The target is an iron-sulfur cluster biosynthesis family protein from Paraliobacillus.

Target sequence: MNLTITEIAVEKLKALNTHNQNYLVLLYDNDGCDCSVSGIPTIRFSNNRKEKDNDVTCTEFDVIVDSFHEMFFESEVKLDFIGNVFRLSSPAGMLNPVISRKTVIKEVLA

Starting antibody Fv, with its heavy chain (HC) and light chain (LC) each numbered sequentially: VH: EVQLVESGGGLVQPGGSLRLSCAASGFTFNSVMSHWVRQAPGKGLEWVAYIIFSIVRTSYADSVKGRFTISADTSKNTAYLQMNSLRAEDTAVYYCARSLLSYGLGMAYWGQGTLVTVSS VL: DIQMTQSPSSLSASVGDRVTITCRASQSISYKLAWYQQKPGKAPKLLIYSVSELASGVPSRFSGSRSGTDFTLTISSLQPEDFATYYCQQISRGSHTFGQGTKVEIK

This is the structural model for those sequences.
């Protein structure tokens, strides 16, 4: 699995990583949702790498994904920054049209 | 608690069509893939299809590709299986199931099944 | 599709016996393996997920393990309520195929 990050998104991510978290995590986020039907693919900074995490090929960051969450992503994934939010997409379509700054640093804010 | 209720089973002739529904009710969960699994009389379990709601990805067993279509209406917490060009070997109890990330995508919730009989 | 070869197809054992059921995957599936129990006339029940994790309410006499592409379900001390058919299932992107099943009969 490959993650491509646009130049503008790299700049914004580096600015957000004020606590020097080791990993950018791709995950399927359904925490706190009362919906039985769906969650959403997203990204988050973290220091926590687990045994079942897989490496994601990325030039700019050390990127990981839980082996079960990988099901919810495509083999090629793109992260962009447009309209003051992050966007996660693939050649098959949009994965997450709006990823807020709060979402990316959620573990630091906790 | 969570309940899955299948409906739409019945007797149909070869070449016919049926639409199965799987309505979920009760407690809502964090991560959901919906599945159809069938079991022919006296036989083992056969996975039929899944749908991932959030990214609308579907996958099908080779035995049903091109004939069956899984879909969902997330506003109604309901999954569907459209079965076309039915054959005698499609005769089975059809279960719907929901899998959770917290259970390693294991099928933690099952309905009680609906019988589909394909015969002349 | 990934094939799951389950063995034995059936077995008979006494209450208190240690029972071992195996599944072999046709290719690597990492930790993407679950086990199910099905009693006659009932829907399947999730026993074990991620190879070795017990689902809620499952007794500790059940355990799972992995060696490469070989997966094992063990019942350490068979109880009368364990009479059932057991299935393994692989959980890959392309398919979620089951093993053929193992019917456990109590003597």
């Amino acid at each position: 699995m490959n993650l491509t990050i646009t130049e503008i998104a790299v700049e914004k991510l580096k600015a957000l990583n004020t606590h020097n978290q080791n990993y950018l995590v791709l995950l399927y986020d359904n925490d706190g949702c009362d919906c039985s039907v769906s969650g959403i693919p997203t990204i988050r900074f973290s220091n926590n790498r687990k045994e079942k995490d897989n490496d994601v090929t990325c030039t700019e960051f050390d990127v990981i994904v839980d082996s079960f969450h990988e099901m919810f992503f495509e083999s090629e994934v793109k992260l962009d920054f447009i309209g003051n939010v992050f966007r996660l997409s693939s050649p098959a379509g949009m994965l997450n049209p709006v990823i807020s700054r709060k979402t990316v640093i959620k573990e630091v804010l906790a | 608690e969570v309940q899955l209720v299948e409906s739409g089973g019945g007797l149909v002739q070869p070449g016919g069509s049926l639409r199965l529904s799987c309505a979920a009710s009760g407690f809502t969960f964090n991560s959901v893939m919906s599945h159809w699994v069938r079991q022919a009389p006296g036989k083992g379990l056969e996975w039929v299809a899944y749908i991932i709601f959030s990214i609308v990805r579907t996958s099908y067993a080779d035995s049903v590709k091109g004939r069956f279509t899984i879909s969902a209406d997330t506003s109604k917490n309901t999954a569907y299986l459209q079965m076309n060009s039915l054959r005698a070997e499609d005769t089975a109890v059809y279960y719907c199931a929901r899998s959770l990330l917290s259970y390693g995508l294991g099928m933690a919730y099952w309905g009680q099944g609906t019988l589909v009989t394909v015969s002349s | 599709d990934i094939q799951m070869t389950q063995s034995p197809s059936s077995l008979s054992a006494s209450v208190g016996d240690r029972v071992t059921i195996t599944c072999r995957a046709s290719q690597s599936i990492s930790y993407k393996l679950a086990w199910y129990q099905q009693k006659p006339g009932k829907a399947p029940k999730l026993l074990i997920y991620s190879v070795s994790e017990l689902a809620s309410g499952v007794p500790s006499r059940f355990s799972g393990s992995r060696s490469g592409t070989d997966f094992t379900l063990t019942i350490s001390s068979l109880q009368p309520e364990d009479f059932a058919t057991y299935y393994c299932q692989q959980i890959s992107r392309g398919s979620h195929t089951f093993g053929q099943g193992t019917k456990v009969e109590i003597k």

All structures and outcomes here are computed predictions, and none has been tested by experiment.

The first candidate combines HC N30V in CDR-H1 with HC I55Y in CDR-H2, and it ranks about level with the start. HC V30 gives up a backbone hydrogen bond to target N30 and rests against target V37 and S38. HC Y55 stays on target F72, adds a hydrogen bond to its backbone, and exchanges target P41 for L95. Gains and losses may simply cancel, and the start remains the working design.

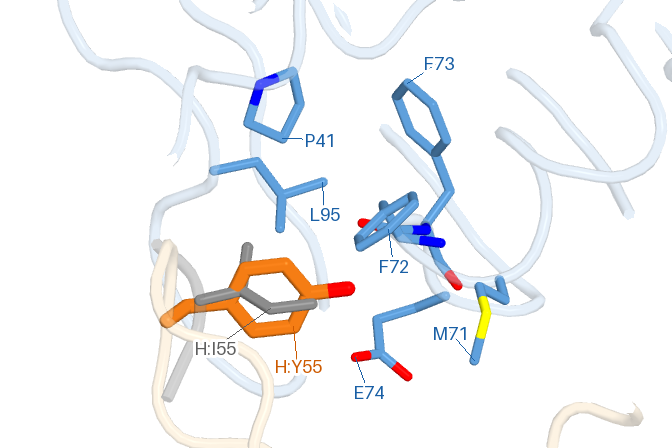
HC I55Y near target P41, F72 and L95, with the old side chain gray, the new one orange and target residues blue. Only one of the repeated predictions is pictured each time, with dashes for its possible hydrogen bonds; the discussion ignores those that don't recur across predictions.

With HC S31Q in CDR-H1 and LC S50V in CDR-L2, predicted affinity falls. HC S31 has no steady partner in the working design, while LC S50 lies against target F68. A branched valine may fit poorly beside that ring, but the candidate cannot be placed reliably on the target, and either edit could be responsible. Neither is kept.

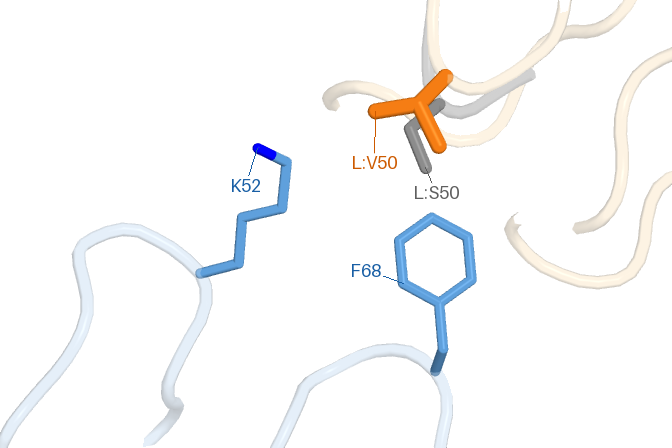
LC S50V beside target K52 and F68.

Pairing HC S54L in CDR-H2 with HC L105Y in CDR-H3 ranks worse. Leucine cannot make the side-chain hydrogen bond that a serine at HC 54 can offer target Y28. Tyrosine may also be too large where HC L105 nestles among target F68, M71 and F72, the nonpolar face of a helix. The new geometry is uncertain, so both explanations are tentative, and the working design stands.

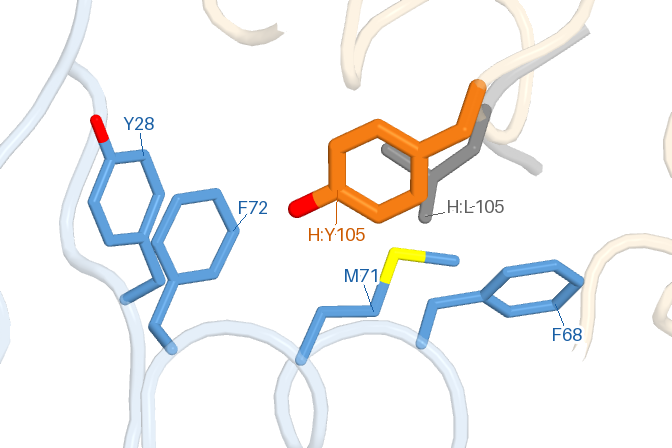
HC L105Y among target Y28, F68, M71 and F72.

The CDR-H3 edits HC G104D and HC G106A raise predicted affinity. Where glycine only grazes target F68, HC D104 lies against the ring and forms a salt bridge with target K52. HC A106, like the glycine before it, has no lasting target contact, though it might stiffen the loop. Elsewhere, HC Y50 reaches target M71 and LC Y31 reaches target F68, while HC L101 leaves that ring and HC N30 loses its backbone hydrogen bond. The new charge pair is a plausible cause, although the edits are not tested apart. Both enter the working design.

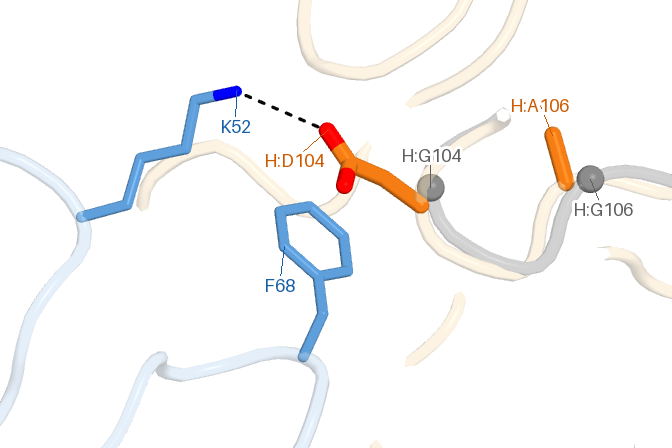
HC G104D and HC G106A with target K52 and F68.

A candidate carrying HC R57L in CDR-H2 and LC Y31I in CDR-L1 ranks worse and is set aside. In the working design, HC R57 forms a salt bridge with target E74 and hydrogen bonds to the backbone of target M71 and F73. LC Y31 hydrogen bonds to target E51 and touches target K52 and F68. Aliphatic side chains cannot supply those polar interactions, which may explain the decline, though no dependable arrangement emerges for the candidate.

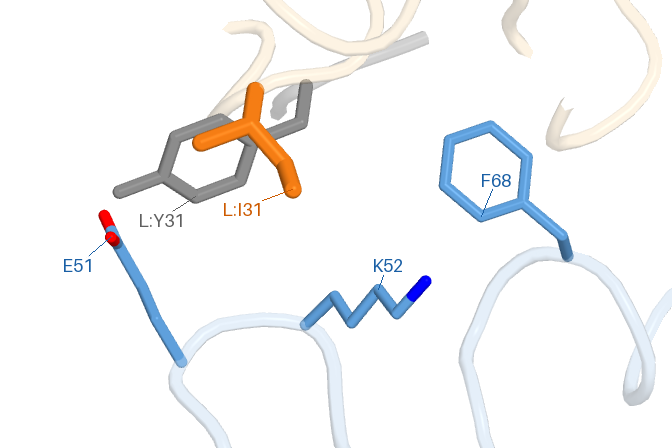
LC Y31I alongside target E51, K52 and F68.

When HC S54R in CDR-H2 accompanies HC L101N in CDR-H3, predicted affinity falls steeply. Both original residues touch target Y28, and HC L101 also meets target H69 and F72. The new contacts cannot be assigned with confidence. A long charged side chain and a polar amide may be costly to strip of water against this largely aromatic surface. Both edits are dropped.

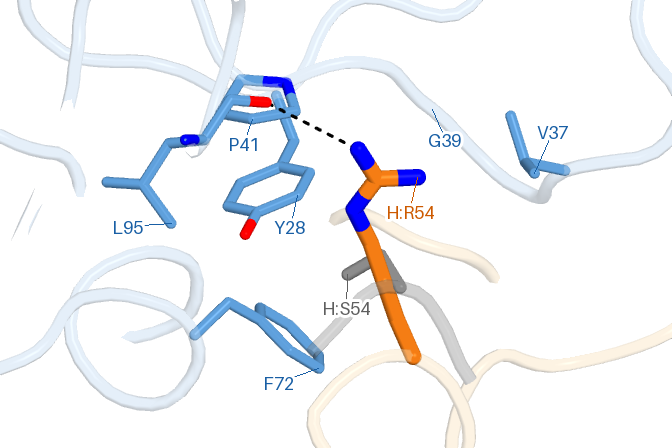
HC S54R near target Y28, P41, F72 and L95.

HC I55W in CDR-H2 and LC S92F in CDR-L3 together rank far worse. HC I55 sits against target F72, whereas LC S92 has no consistent contact. Either large ring might crowd the interface or disturb its own loop, but the modelled complex is too uncertain to say which. The working design is unchanged.

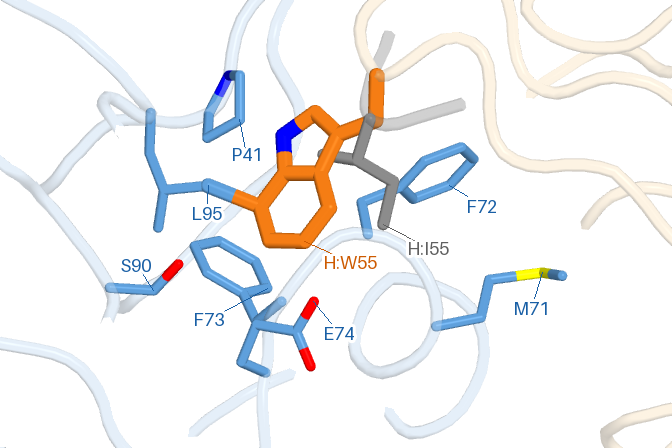
HC I55W with target P41, F72, S90 and L95.

Introducing HC F29S in CDR-H1 and LC H96W in CDR-L3 gives a candidate that ranks better. HC F29 only brushes target D34, while the smaller serine settles against target S36 and V37. LC W96 turns a marginal contact with target M71 into close packing, as suits a broad indole beside a methionine. Easier approach to the target loop and fuller cover of the helix may both contribute, and both edits are carried forward.

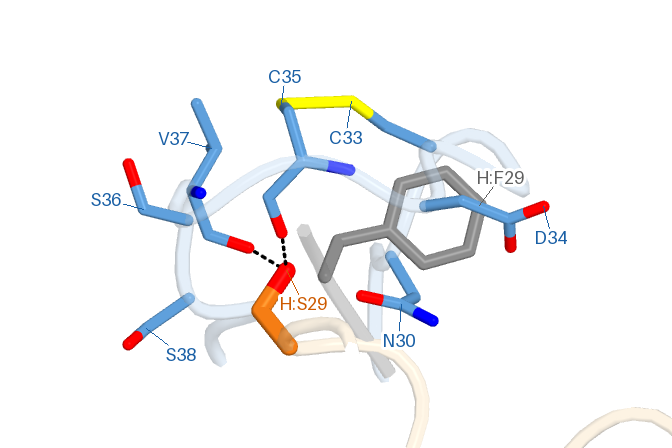
HC F29S beside target D34, S36, V37 and S38.

Predicted affinity falls with HC S31A in CDR-H1 and HC I55Y in CDR-H2. The alanine gains only glancing contacts with target S36 and S38, where serine has no steady ones. The tyrosine meets target L95 in place of F72, and neighbouring HC I52 loses target M71. Reduced packing against the helix may outweigh these gains, and neither edit is retained.

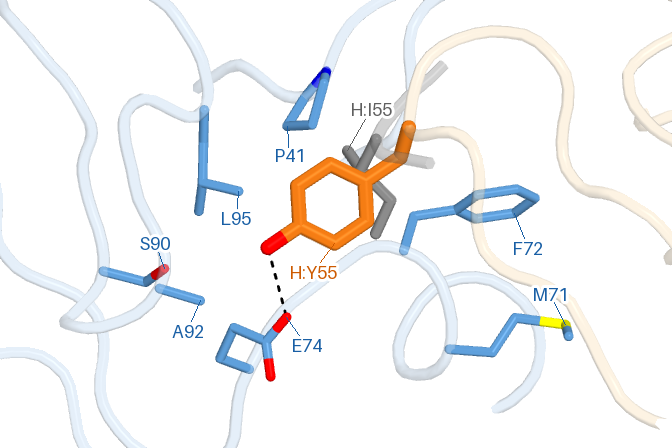
HC I55Y near target M71, F72 and L95.

The pair HC N30V and HC I55Y returns, now on the updated working design, and ranks worse. HC V30 touches target N30, V37 and S38 but gives up the hydrogen bond that asparagine makes to target N30 in this background. HC Y55 keeps target F72 and bonds to its backbone. However, HC I52 again loses target M71, and LC K32 loses a salt bridge with target E70. These indirect losses may explain why a formerly neutral pair now carries a cost, and it is not adopted.

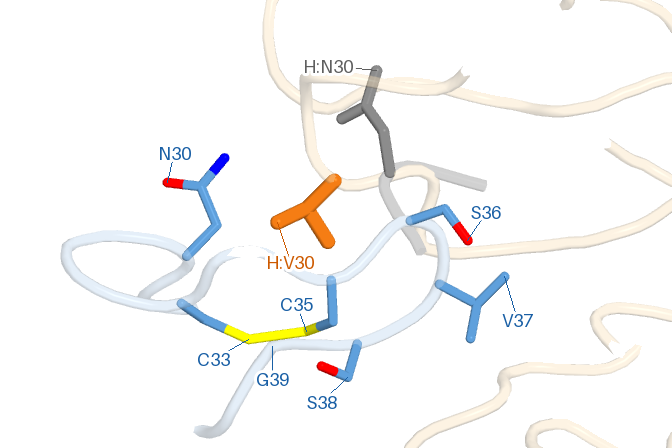
HC N30V with target N30, V37 and S38.

Combining HC N30V and HC V32P in CDR-H1 with HC S54Y and HC I55Y in CDR-H2 makes predicted affinity rise sharply. HC V30 trades its hydrogen bond for packing against target Y28 and N30. HC P32 keeps the valine's contacts with target Y28 and F72, and its ring may steady the loop. HC Y54 reaches target I40 and P41 in place of Y28 and hydrogen bonds to the backbone of target L95. HC Y55 extends from target F72 to P41 and L95 while bonding to the F72 backbone.

The surroundings adjust as well. HC F27 meets target V37, HC S31 forms a main-chain hydrogen bond with that same residue, and HC M33 gains target F72. In exchange, HC R57 loses its bond to target F73, HC L101 leaves target F72, and HC L105 leaves target F68. Since HC N30V and I55Y alone rank worse on this background, the difference lies with HC V32P, HC S54Y or both, possibly in cooperation with that pair. All four edits join the working design.

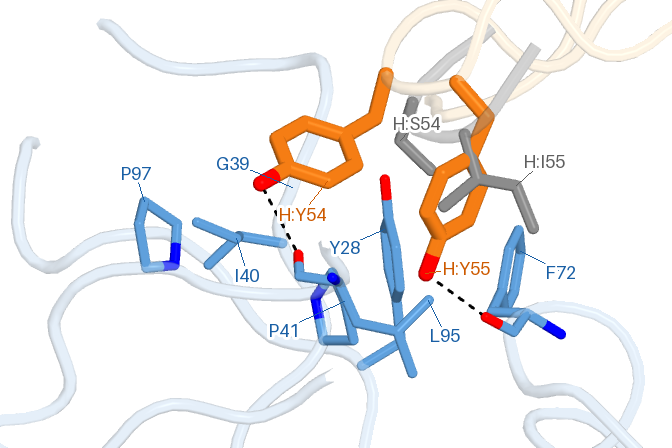
HC S54Y and HC I55Y among target I40, P41, F72 and L95.

The candidate with HC M33V in CDR-H1 and HC L101S in CDR-H3 ranks far worse and is discarded. Valine keeps target F72 but lacks the methionine's contact with target M71. Serine hydrogen bonds to target H69 but gives up the leucine's packing against target Y28 and H69, and LC S50 loses target F68. The new hydrogen bond apparently cannot repay the lost nonpolar contact.

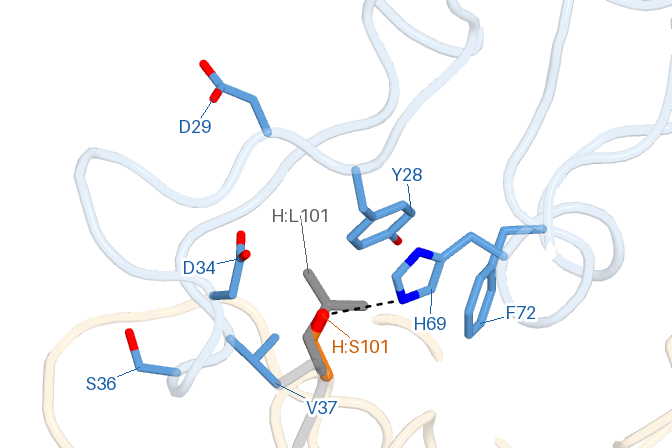
HC L101S near target Y28, H69 and F72.

With HC Y55L in CDR-H2 and LC Y31I in CDR-L1, predicted affinity rises. HC L55 retains target F72 but sheds the backbone hydrogen bond and the contacts with target P41 and L95. LC I31 retains target F68 while releasing target E51 and K52, and LC S50 loses a hydrogen bond to that lysine. Contacts are only lost, so they do not explain the gain. Both edits are kept. LC Y31I also appears in the poorer candidate with HC R57L, which casts suspicion on the arginine's removal there, although the backgrounds differ.

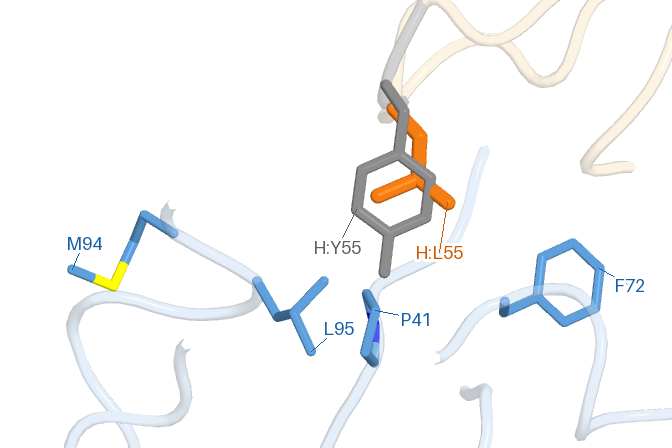
HC Y55L beside target P41, F72, M94 and L95.

HC R57E in CDR-H2, joined by the reversion HC D104G in CDR-H3, sends predicted affinity far lower. The salt bridges to target E74 and K52 disappear, along with the arginine's bond to the target M71 backbone and the aspartate's contact with target F68. The antibody sits differently, with HC E57 paired to target R87. This suggests that one or both original charge pairs help set its orientation, and the working design keeps them.

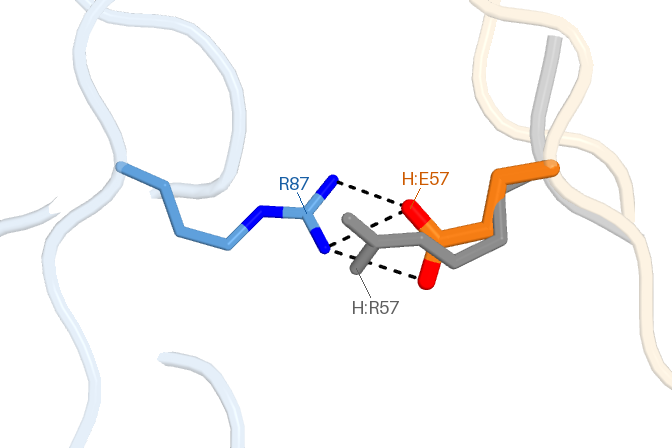
HC R57E with target R87, the old binder laid onto the new pose.

A candidate bearing HC S29Q in CDR-H1 and HC L105S in CDR-H3 ranks far worse. At HC 29, serine and glutamine alike only skim target V37. HC S105 replaces the leucine's close fit against target M71 and F72 with faint contacts to target F68 and F72. Although HC L101 regains target F72, uncovering the nonpolar helix face seems the likelier cause of the drop. Neither edit is taken up.

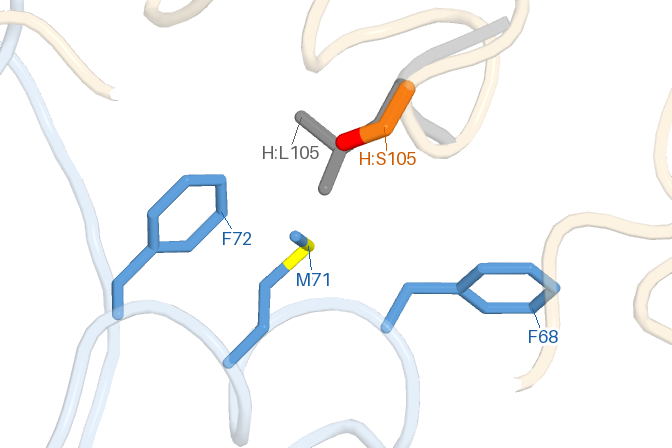
HC L105S facing target F68, M71 and F72.

The best design overall ranks far better than the start and has a confidently predicted interface. It carries HC F29S, N30V, V32P, S54Y, I55L, G104D and G106A, with LC Y31I and H96W.

Final sequence: VH: EVQLVESGGGLVQPGGSLRLSCAASGFTSVSPMSHWVRQAPGKGLEWVAYIIFYLVRTSYADSVKGRFTISADTSKNTAYLQMNSLRAEDTAVYYCARSLLSYDLAMAYWGQGTLVTVSS VL: DIQMTQSPSSLSASVGDRVTITCRASQSISIKLAWYQQKPGKAPKLLIYSVSELASGVPSRFSGSRSGTDFTLTISSLQPEDFATYYCQQISRGSWTFGQGTKVEIK

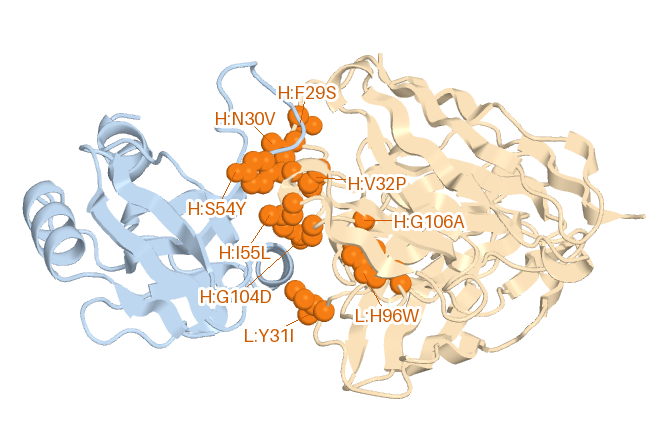
The whole final complex, with the target pale blue, the binder pale orange and side chains that differ from the start as orange spheres.

Against this target, the predictions favor close, mostly nonpolar cover of the helix bearing F68, M71 and F72. HC M33 and L105 span target M71 and F72, with HC Y50 and LC W96 on the methionine and HC P32, I52 and L55 on the phenylalanine. LC I31, K32, S50 and I91 surround target F68, and HC L101 covers target Y28 and H69. Around this core, the favored design places a positive side chain at HC 57 for target E74 and a negative one at HC 104 for target K52. It also has a tyrosine at HC 54, reaching target I40, P41 and the L95 backbone, and a CDR-H1 that lies along target Y28, N30 and V37.

The predictions disfavor candidates with small polar residues at HC 101 or 105, tyrosine at HC 105, leucine or arginine at HC 54, tryptophan at HC 55, or loss of the arginine at HC 57. Each of these comes with another edit, so none is individually proven harmful. Tyrosine at HC 55 appears in neutral, worse and far better candidates, so the predictions favor choosing that side chain together with its neighbours, with leucine in the best combination.